# A minibinder for a SET domain methyltransferase

A loop tryptophan, flanked by other aromatic side chains, marks this site on a SET domain-containing protein-lysine N-methyltransferase from Nitrospirales. Every structure here is computed, and each mutation's effect is inferred from those predictions rather than measured.

Target: MLHRDTELRKIDDEIGYGVFATQPIPLGTITWALDPLDQILDLHAAEQLENQYDGILTRYTWVNGNGHRILCWDFGRFMNHSCEANSYGPGGYLFEIAVRDIAAGEELTCDYATLNLEQPLICQCGSSQCRGVVKSDDLENIATTCDVLIRTAFTRIREVKQPLWHWVETQKNEIDHMVHHPDSIPSIVKHRWLPAQPTIPSKSMSS

Starting binder: MTEEEEKEILNALKHGRETQLVVDQIIDGIKKPTKEEIEELIKILEENKEKLEKYGLNDHQGTKVAKFMIEQLKELQQ

A model of the two together, with the target as the first chain:
Amino acid sequence: MLHRDTELRKIDDEIGYGVFATQPIPLGTITWALDPLDQILDLHAAEQLENQYDGILTRYTWVNGNGHRILCWDFGRFMNHSCEANSYGPGGYLFEIAVRDIAAGEELTCDYATLNLEQPLICQCGSSQCRGVVKSDDLENIATTCDVLIRTAFTRIREVKQPLWHWVETQKNEIDHMVHHPDSIPSIVKHRWLPAQPTIPSKSMSS
Amino acid sequence: MTEEEEKEILNALKHGRETQLVVDQIIDGIKKPTKEEIEELIKILEENKEKLEKYGLNDHQGTKVAKFMIEQLKELQQ
């Protein structure tokens, strides 16, 4: 579920829609978290979704570090890429945290290199740090910077208002451990799905 | 409404998920609905939106998604 202080806005006919903050969202705020209406799809469930709802799988799912497809039910599926994204999740987890203050009217963005893209993406984010082409191979190159941003955000996670805390409450002991032991925060490289990796359970609830 | 009540309402609305997937196909132009099918989908979405609003969930993502889908379907009616 997306943070409640967000709205969907049309950007243009090429990009389509984006997610925008309606109020300031401070550094360390959870911006998105997996909820019971979101779907985690193994290969069989993904094939059944495509057979029943043609086009949904290819348009609205991404792949997590376990090789499962994730389908957001809400406007989370419209979050755009930036090479200087303001929202990241610790590797292997299904929640996102603001890694800087997000101003009212600012777009919420993530880095699509964490989504295991099947094809390279031509980037139009406009950042001075724009990579031009976004690929899942980028993760190793950006990990050092992004992992530091996530560690900094975790120092604030208990200090800011958390409207989405309910959706991560079963993970509170893991989050608290990561707050007190920042070196235990999994690197964003753990979002990478490599086909040679063992298949992992589709649910992240026990992670 | 509490966050626990929000979670319970989301679970109760899980059945509306099939409607949302069909609407996504229509909005994306994958499905070509009849005028009657559009009207029926709008009615279902309006009923779901009104239910959420009666629980005080005006800022909830479910209400926002329903409003968006109704608006997109109404645009297709021209």

Each candidate mutates the template, the best binder so far, initially the starting design.

## Candidate 1

Q: Would you expect K7S, E18V and K64Q to help this binder engage the target?

A: No, they are predicted to hinder engagement. In the binder's third helix, Lys64 hydrogen-bonds to the target backbone at Arg4 and Thr6. The shorter, neutral Gln64 keeps only the packing against Phe75. In the first helix, Ser7 loses the target's His166, while position 18 still just grazes Tyr53. The lost hydrogen bonds are a plausible cause.

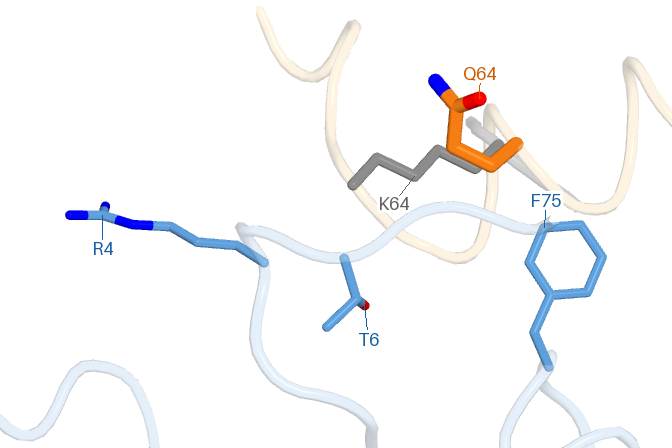
K64Q beside target Arg4, Thr6 and Phe75, with the old side chain gray, the new one orange and target residues blue. These views use one predicted model apiece and draw its polar contacts as dashes; the discussion ignores those that don't recur across predictions.

## Candidate 2

Q: How would binding shift if the binder took on Q25K, D28Y and G62Y?

A: It is predicted to weaken sharply. In the first helix, Lys25 loses the target's Ile56 and moves its backbone hydrogen bond from Asp54 to Gln52. Tyr28 keeps the bond to target Tyr60 but leaves Arg59. Tyr62, in the third helix, adds packing against Leu37 and Trp73, so new contacts alone do not ensure improvement.

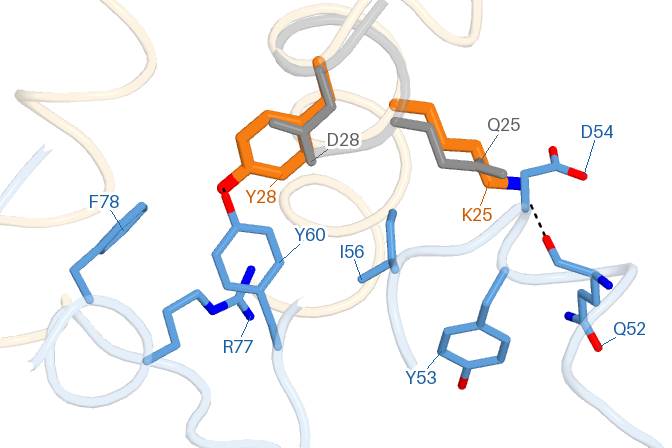
Q25K and D28Y with target Gln52, Tyr53, Asp54, Ile56 and Tyr60.

## Candidate 3

Q: How would you describe the impact of E18M, I30L and F68L on binding?

A: Strongly negative, by prediction, with no reliable placement of the binder. In the template, Glu18 is peripheral, the loop residue Ile30 lies against target Asp54, Gly55 and Arg59, and Phe68 in the third helix meets Leu8, Tyr17 and Phe75. Losing its ring may matter, but the cause cannot be isolated.

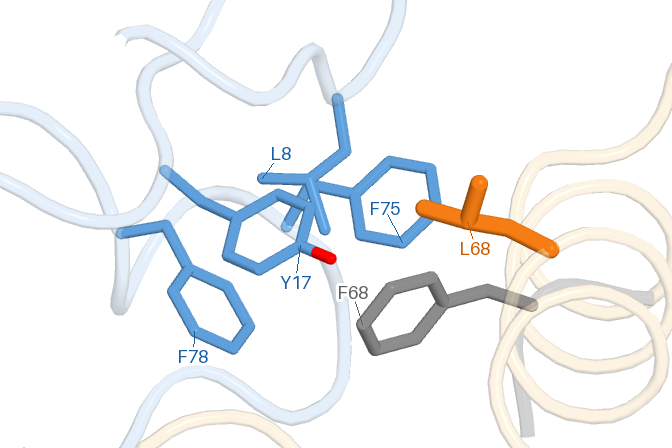
F68L with target Leu8, Tyr17, Phe75 and Phe78.

## Candidate 4

Q: Does the E18V, L21R, D59T variant show enhanced predicted affinity over the template?

A: No, predicted affinity is greatly diminished, and the binding mode is uncertain. Binder Glu18 and Asp59 hardly reach the target, whereas Leu21, in the first helix, rests against its Tyr53 and Ile56. A charged arginine probably suits that hydrophobic patch poorly.

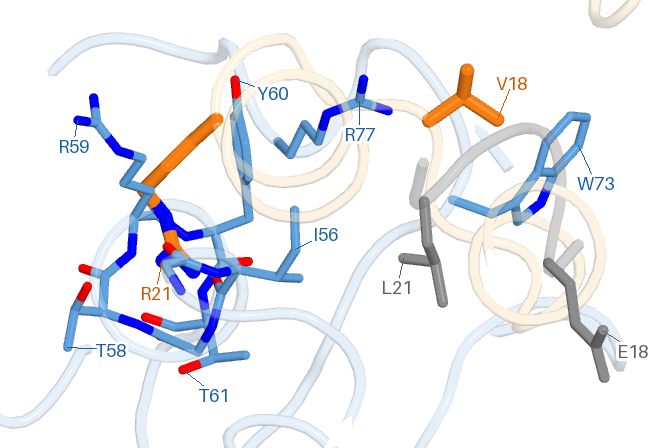
L21R and E18V, superimposed on the template's pose, near target Ile56, Tyr60, Trp73 and Arg77.

## Candidate 5

Q: How do L21P, D28M and G62N alter the way the binder recognises the target?

A: Modelled recognition worsens. Pro21 keeps the target's Tyr53 but loses Ile56, and proline tends to distort helices. Met28 lies against target Gly55 and Arg59 without aspartate's hydrogen bond to Tyr60. Asn62 gains packing on target Trp73, but binder Arg17 loses it.

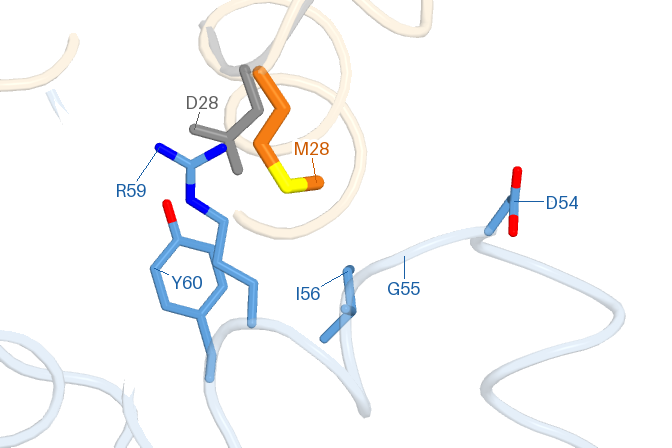
D28M with target Gly55, Arg59 and Tyr60.

## Candidate 6

Q: Claim: the D24P, D28F, V65P variant is a better binder than the template. Agree or disagree?

A: Disagree; it is predicted to bind far worse, and no dependable complex emerges. The mutations remove Asp24's salt bridge to target Arg77, Asp28's hydrogen bond to Tyr60, and the valine that fits against Asp74 and Phe75. Prolines in both the first and third helices may also damage the fold.

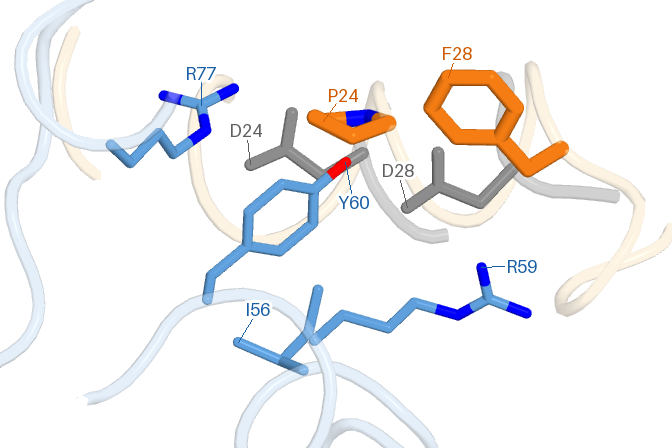
D28F and D24P, overlaid on the template's pose, with target Ile56, Arg59, Tyr60 and Arg77.

## Candidate 7

Q: Would you expect R17K, Q25N and Q61K to help the binder engage the target?

A: No, they are predicted to hinder it severely, leaving its position unresolved. In the template, Arg17 leans on target Trp73, Gln25 reaches Asp54's backbone, and Gln61 in the third helix nestles among Met1, Leu2, Trp73 and Asp74. Asparagine may be too short, and lysine may fit either site poorly.

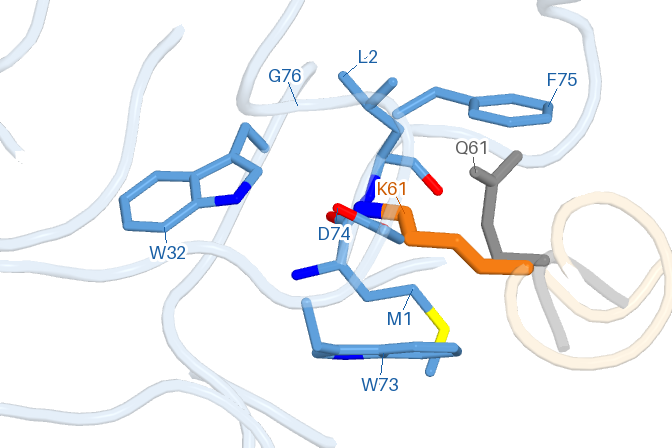
Q61K, placed on the template's pose, among target Met1, Leu2, Trp73 and Asp74.

## Candidate 8

Q: How would binding shift with Q20V, L21I and F68M?

A: It is expected to weaken. Val20 stays at the edge of the interface, and Ile21 preserves leucine's contacts with target Tyr53 and Ile56. Met68 retains Leu8 and Phe75 but loses Tyr17, suggesting that a flexible chain substitutes imperfectly for an aromatic ring.

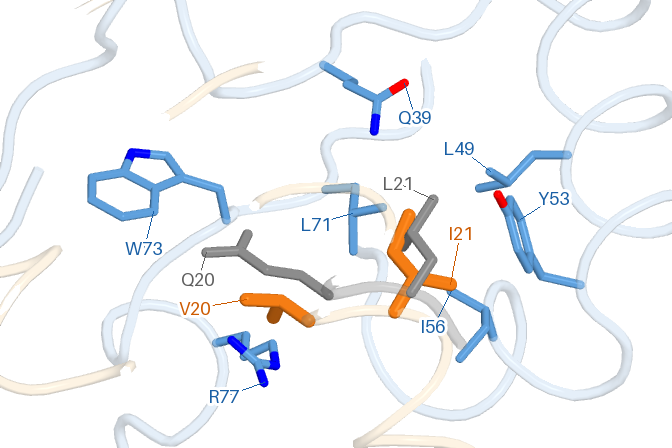
L21I and Q20V with target Tyr53, Ile56, Trp73 and Arg77.

## Candidate 9

Q: What is the impact of Q25F, D59L and Q61Y on binding?

A: Very negative in the prediction, which yields no trustworthy arrangement. Phenylalanine's side chain cannot make Gln25's hydrogen bond to target Asp54, and tyrosine may crowd Gln61's space beside Met1 and Trp73. Leu59 replaces a loop aspartate that only brushes target Arg4.

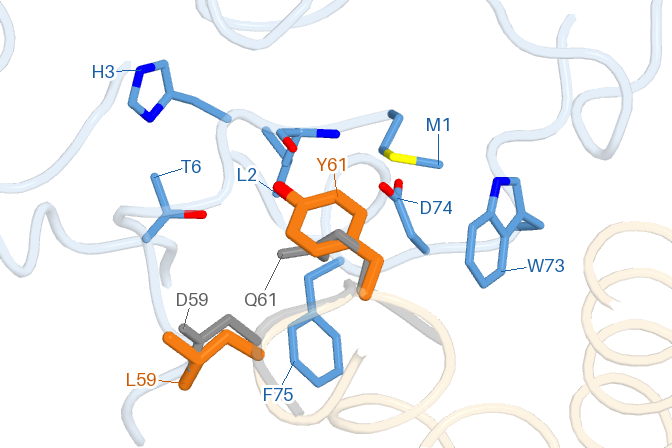
Q61Y and D59L, superimposed on the template's pose, near target Met1, Leu2, Trp73 and Asp74.

## Candidate 10

Q: Does the N11T, Q25E, F68L variant have higher predicted affinity than the template?

A: No, it is predicted to be lower. Position 11 has no lasting contact before or after. Glu25 still bonds to the backbone of target Asp54 but loses Ile56, and its charge may be unwelcome near that aspartate. Leu68 keeps phenylalanine's partners and adds Phe78, so the contacts explain the decline only partly.

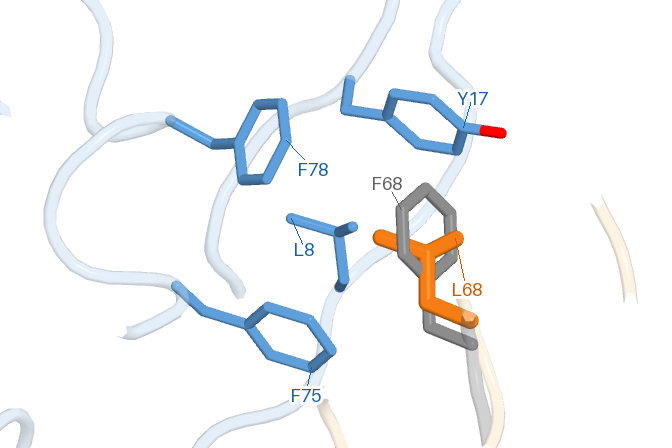
F68L against target Leu8, Tyr17, Phe75 and Phe78.

## Candidate 11

Q: How do L10M, K14M and Q61E alter recognition of the target?

A: Predicted recognition is essentially unchanged, and the template stays. In the first helix, Met10 loses target Met1 and Trp167 but keeps Leu37, as does Met14. Glu61 retains glutamine's packing despite bringing a like charge close to target Asp74. Shape may therefore matter more than neutrality at position 61.

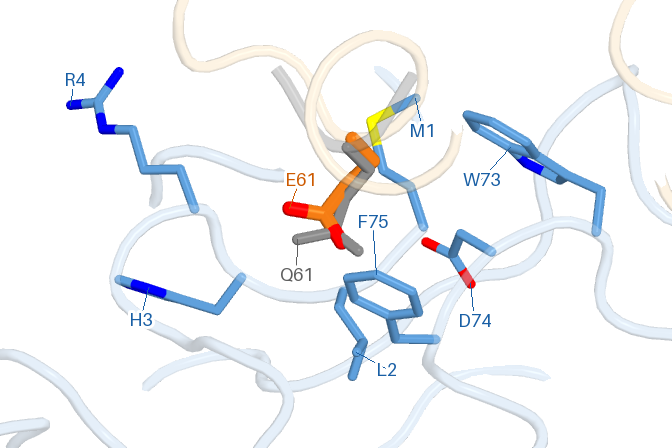
Q61E with target Met1, Leu2, Trp73 and Asp74.

## Candidate 12

Q: Claim: the L10N, D28N, D59N variant binds better than the template. Agree or disagree?

A: Agree, it is predicted to bind better, and it becomes the template. Asn28 keeps the hydrogen bond to target Tyr60 and adds one to Arg59. Asn59 hovers near target Arg4 and Asp5, where shedding negative charge might ease repulsion from the aspartate. Asn10 gives up leucine's packing altogether, suggesting those contacts are dispensable. No single mutation can be credited.

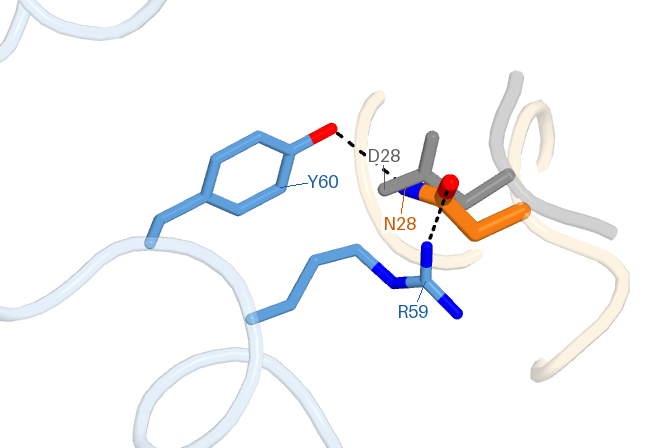
D28N with target Arg59 and Tyr60.

## Candidate 13

Q: Would you expect Q20F, V22I and I30N to help the binder engage the target?

A: Yes, they are predicted to help, and all are carried forward. Phe20 trades glutamine's hydrogen bond to the backbone of target Trp73 for packing against Arg77 and Phe78, surfaces that suit a flat ring. Asn30 exchanges contact with Gly55 for a hydrogen bond to Asp54, while Ile22 eases away from Tyr53. Binder Asp24 also switches its salt bridge from Arg77 to Arg59 and bonds to Tyr60. Any of these changes may contribute.

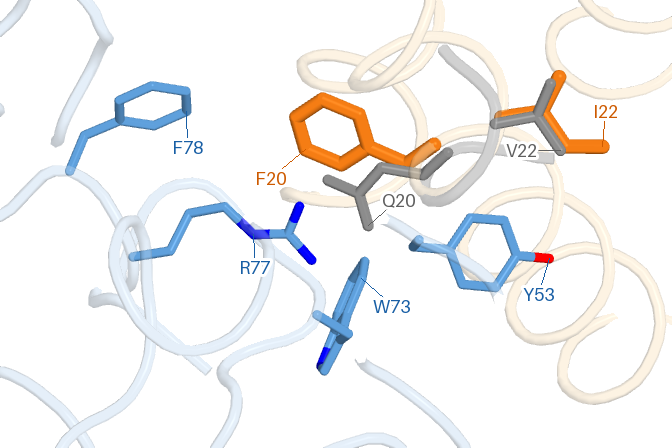
Q20F and V22I with target Tyr53, Trp73, Arg77 and Phe78.

## Candidate 14

Q: How would binding shift if the binder took on L21S, Q25R and N30Y?

A: It is predicted to weaken. The small, polar Ser21 abandons target Tyr53 and Ile56. Arg25 leaves Tyr53 and bonds to the backbone of Gln52 instead of Asp54. Tyr30 lies along Asp54, Gly55 and Ile56 but forfeits asparagine's hydrogen bond. Binder Asp24 also returns from Arg59 to Arg77.

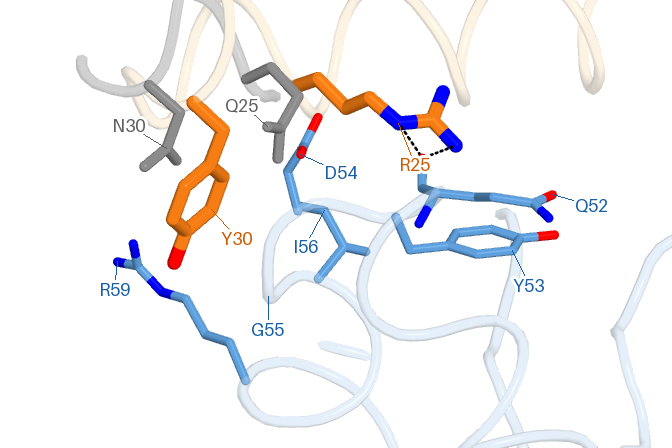
Q25R and N30Y with target Gln52, Tyr53, Asp54, Gly55 and Ile56.

## Candidate 15

Q: How would you describe the impact of Q25H, N59Q and V65F on binding?

A: Strongly negative, as modelled. His25 and Gln59 lose the template's hydrogen bonds to the target backbone at Asp54 and Arg4, respectively. Phe65 extends beyond valine's partners to Trp73 and Arg77, while binder Phe20 loses Arg77 and Phe78. The two rings may compete for space.

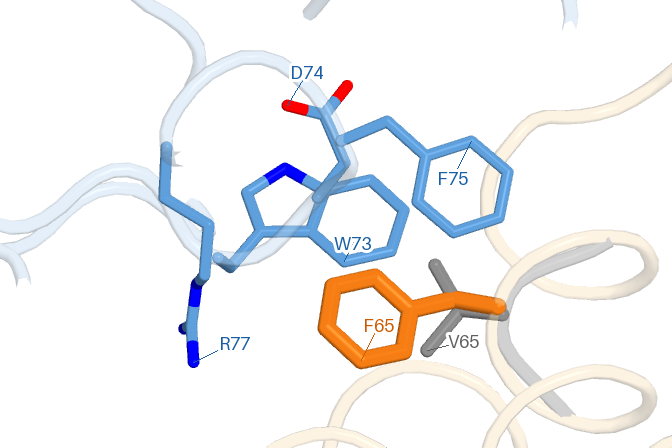
V65F with target Trp73, Asp74, Phe75 and Arg77.

## The resulting design

The best design is candidate 13, carrying L10N, Q20F, V22I, D28N, I30N and D59N. It is predicted to bind far better than the starting design, with a confidently modelled interface.

Final binder: MTEEEEKEINNALKHGRETFLIVDQIINGNKKPTKEEIEELIKILEENKEKLEKYGLNNHQGTKVAKFMIEQLKELQQ

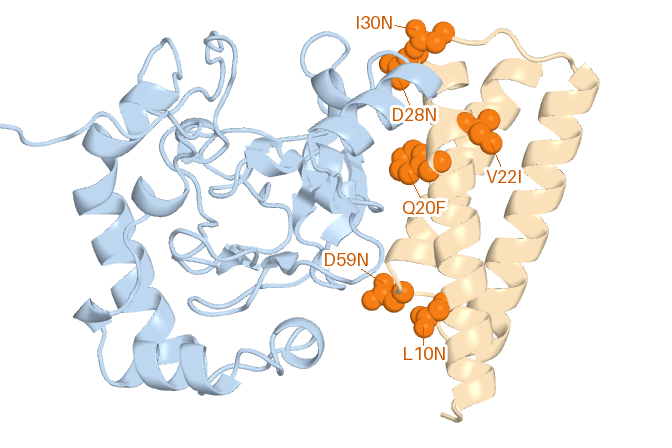
The final complex, with the target pale blue, the binder pale orange and side chains that differ from the start as orange spheres.

## What this target wants

Because mutations come in groups, these preferences are inferences. Along the binder's first helix, the predictions favor Leu13 and Arg17 against target Trp73, an aromatic ring at 20 against Arg77 and Phe78, and leucine at 21 against Tyr53 and Ile56. Polar partners follow: Asp24 for Arg59 and Tyr60, a compact amide at 28 beside Arg59, and Gln25 and the loop's Asn30 for Asp54.

Around the third helix, they favor Asn59 and Lys64 for the target backbone near Arg4, a glutamine-shaped residue at 61 beside Trp73, compact Val65 against Phe75, and Phe68 and Gln72 against Tyr17.

The predictions discourage helical prolines, polar residues at 21, large side chains at 28, and aromatic rings at 61, 62 or 65. Every candidate replacing Gln25 or Phe68 fares worse, so both are best kept.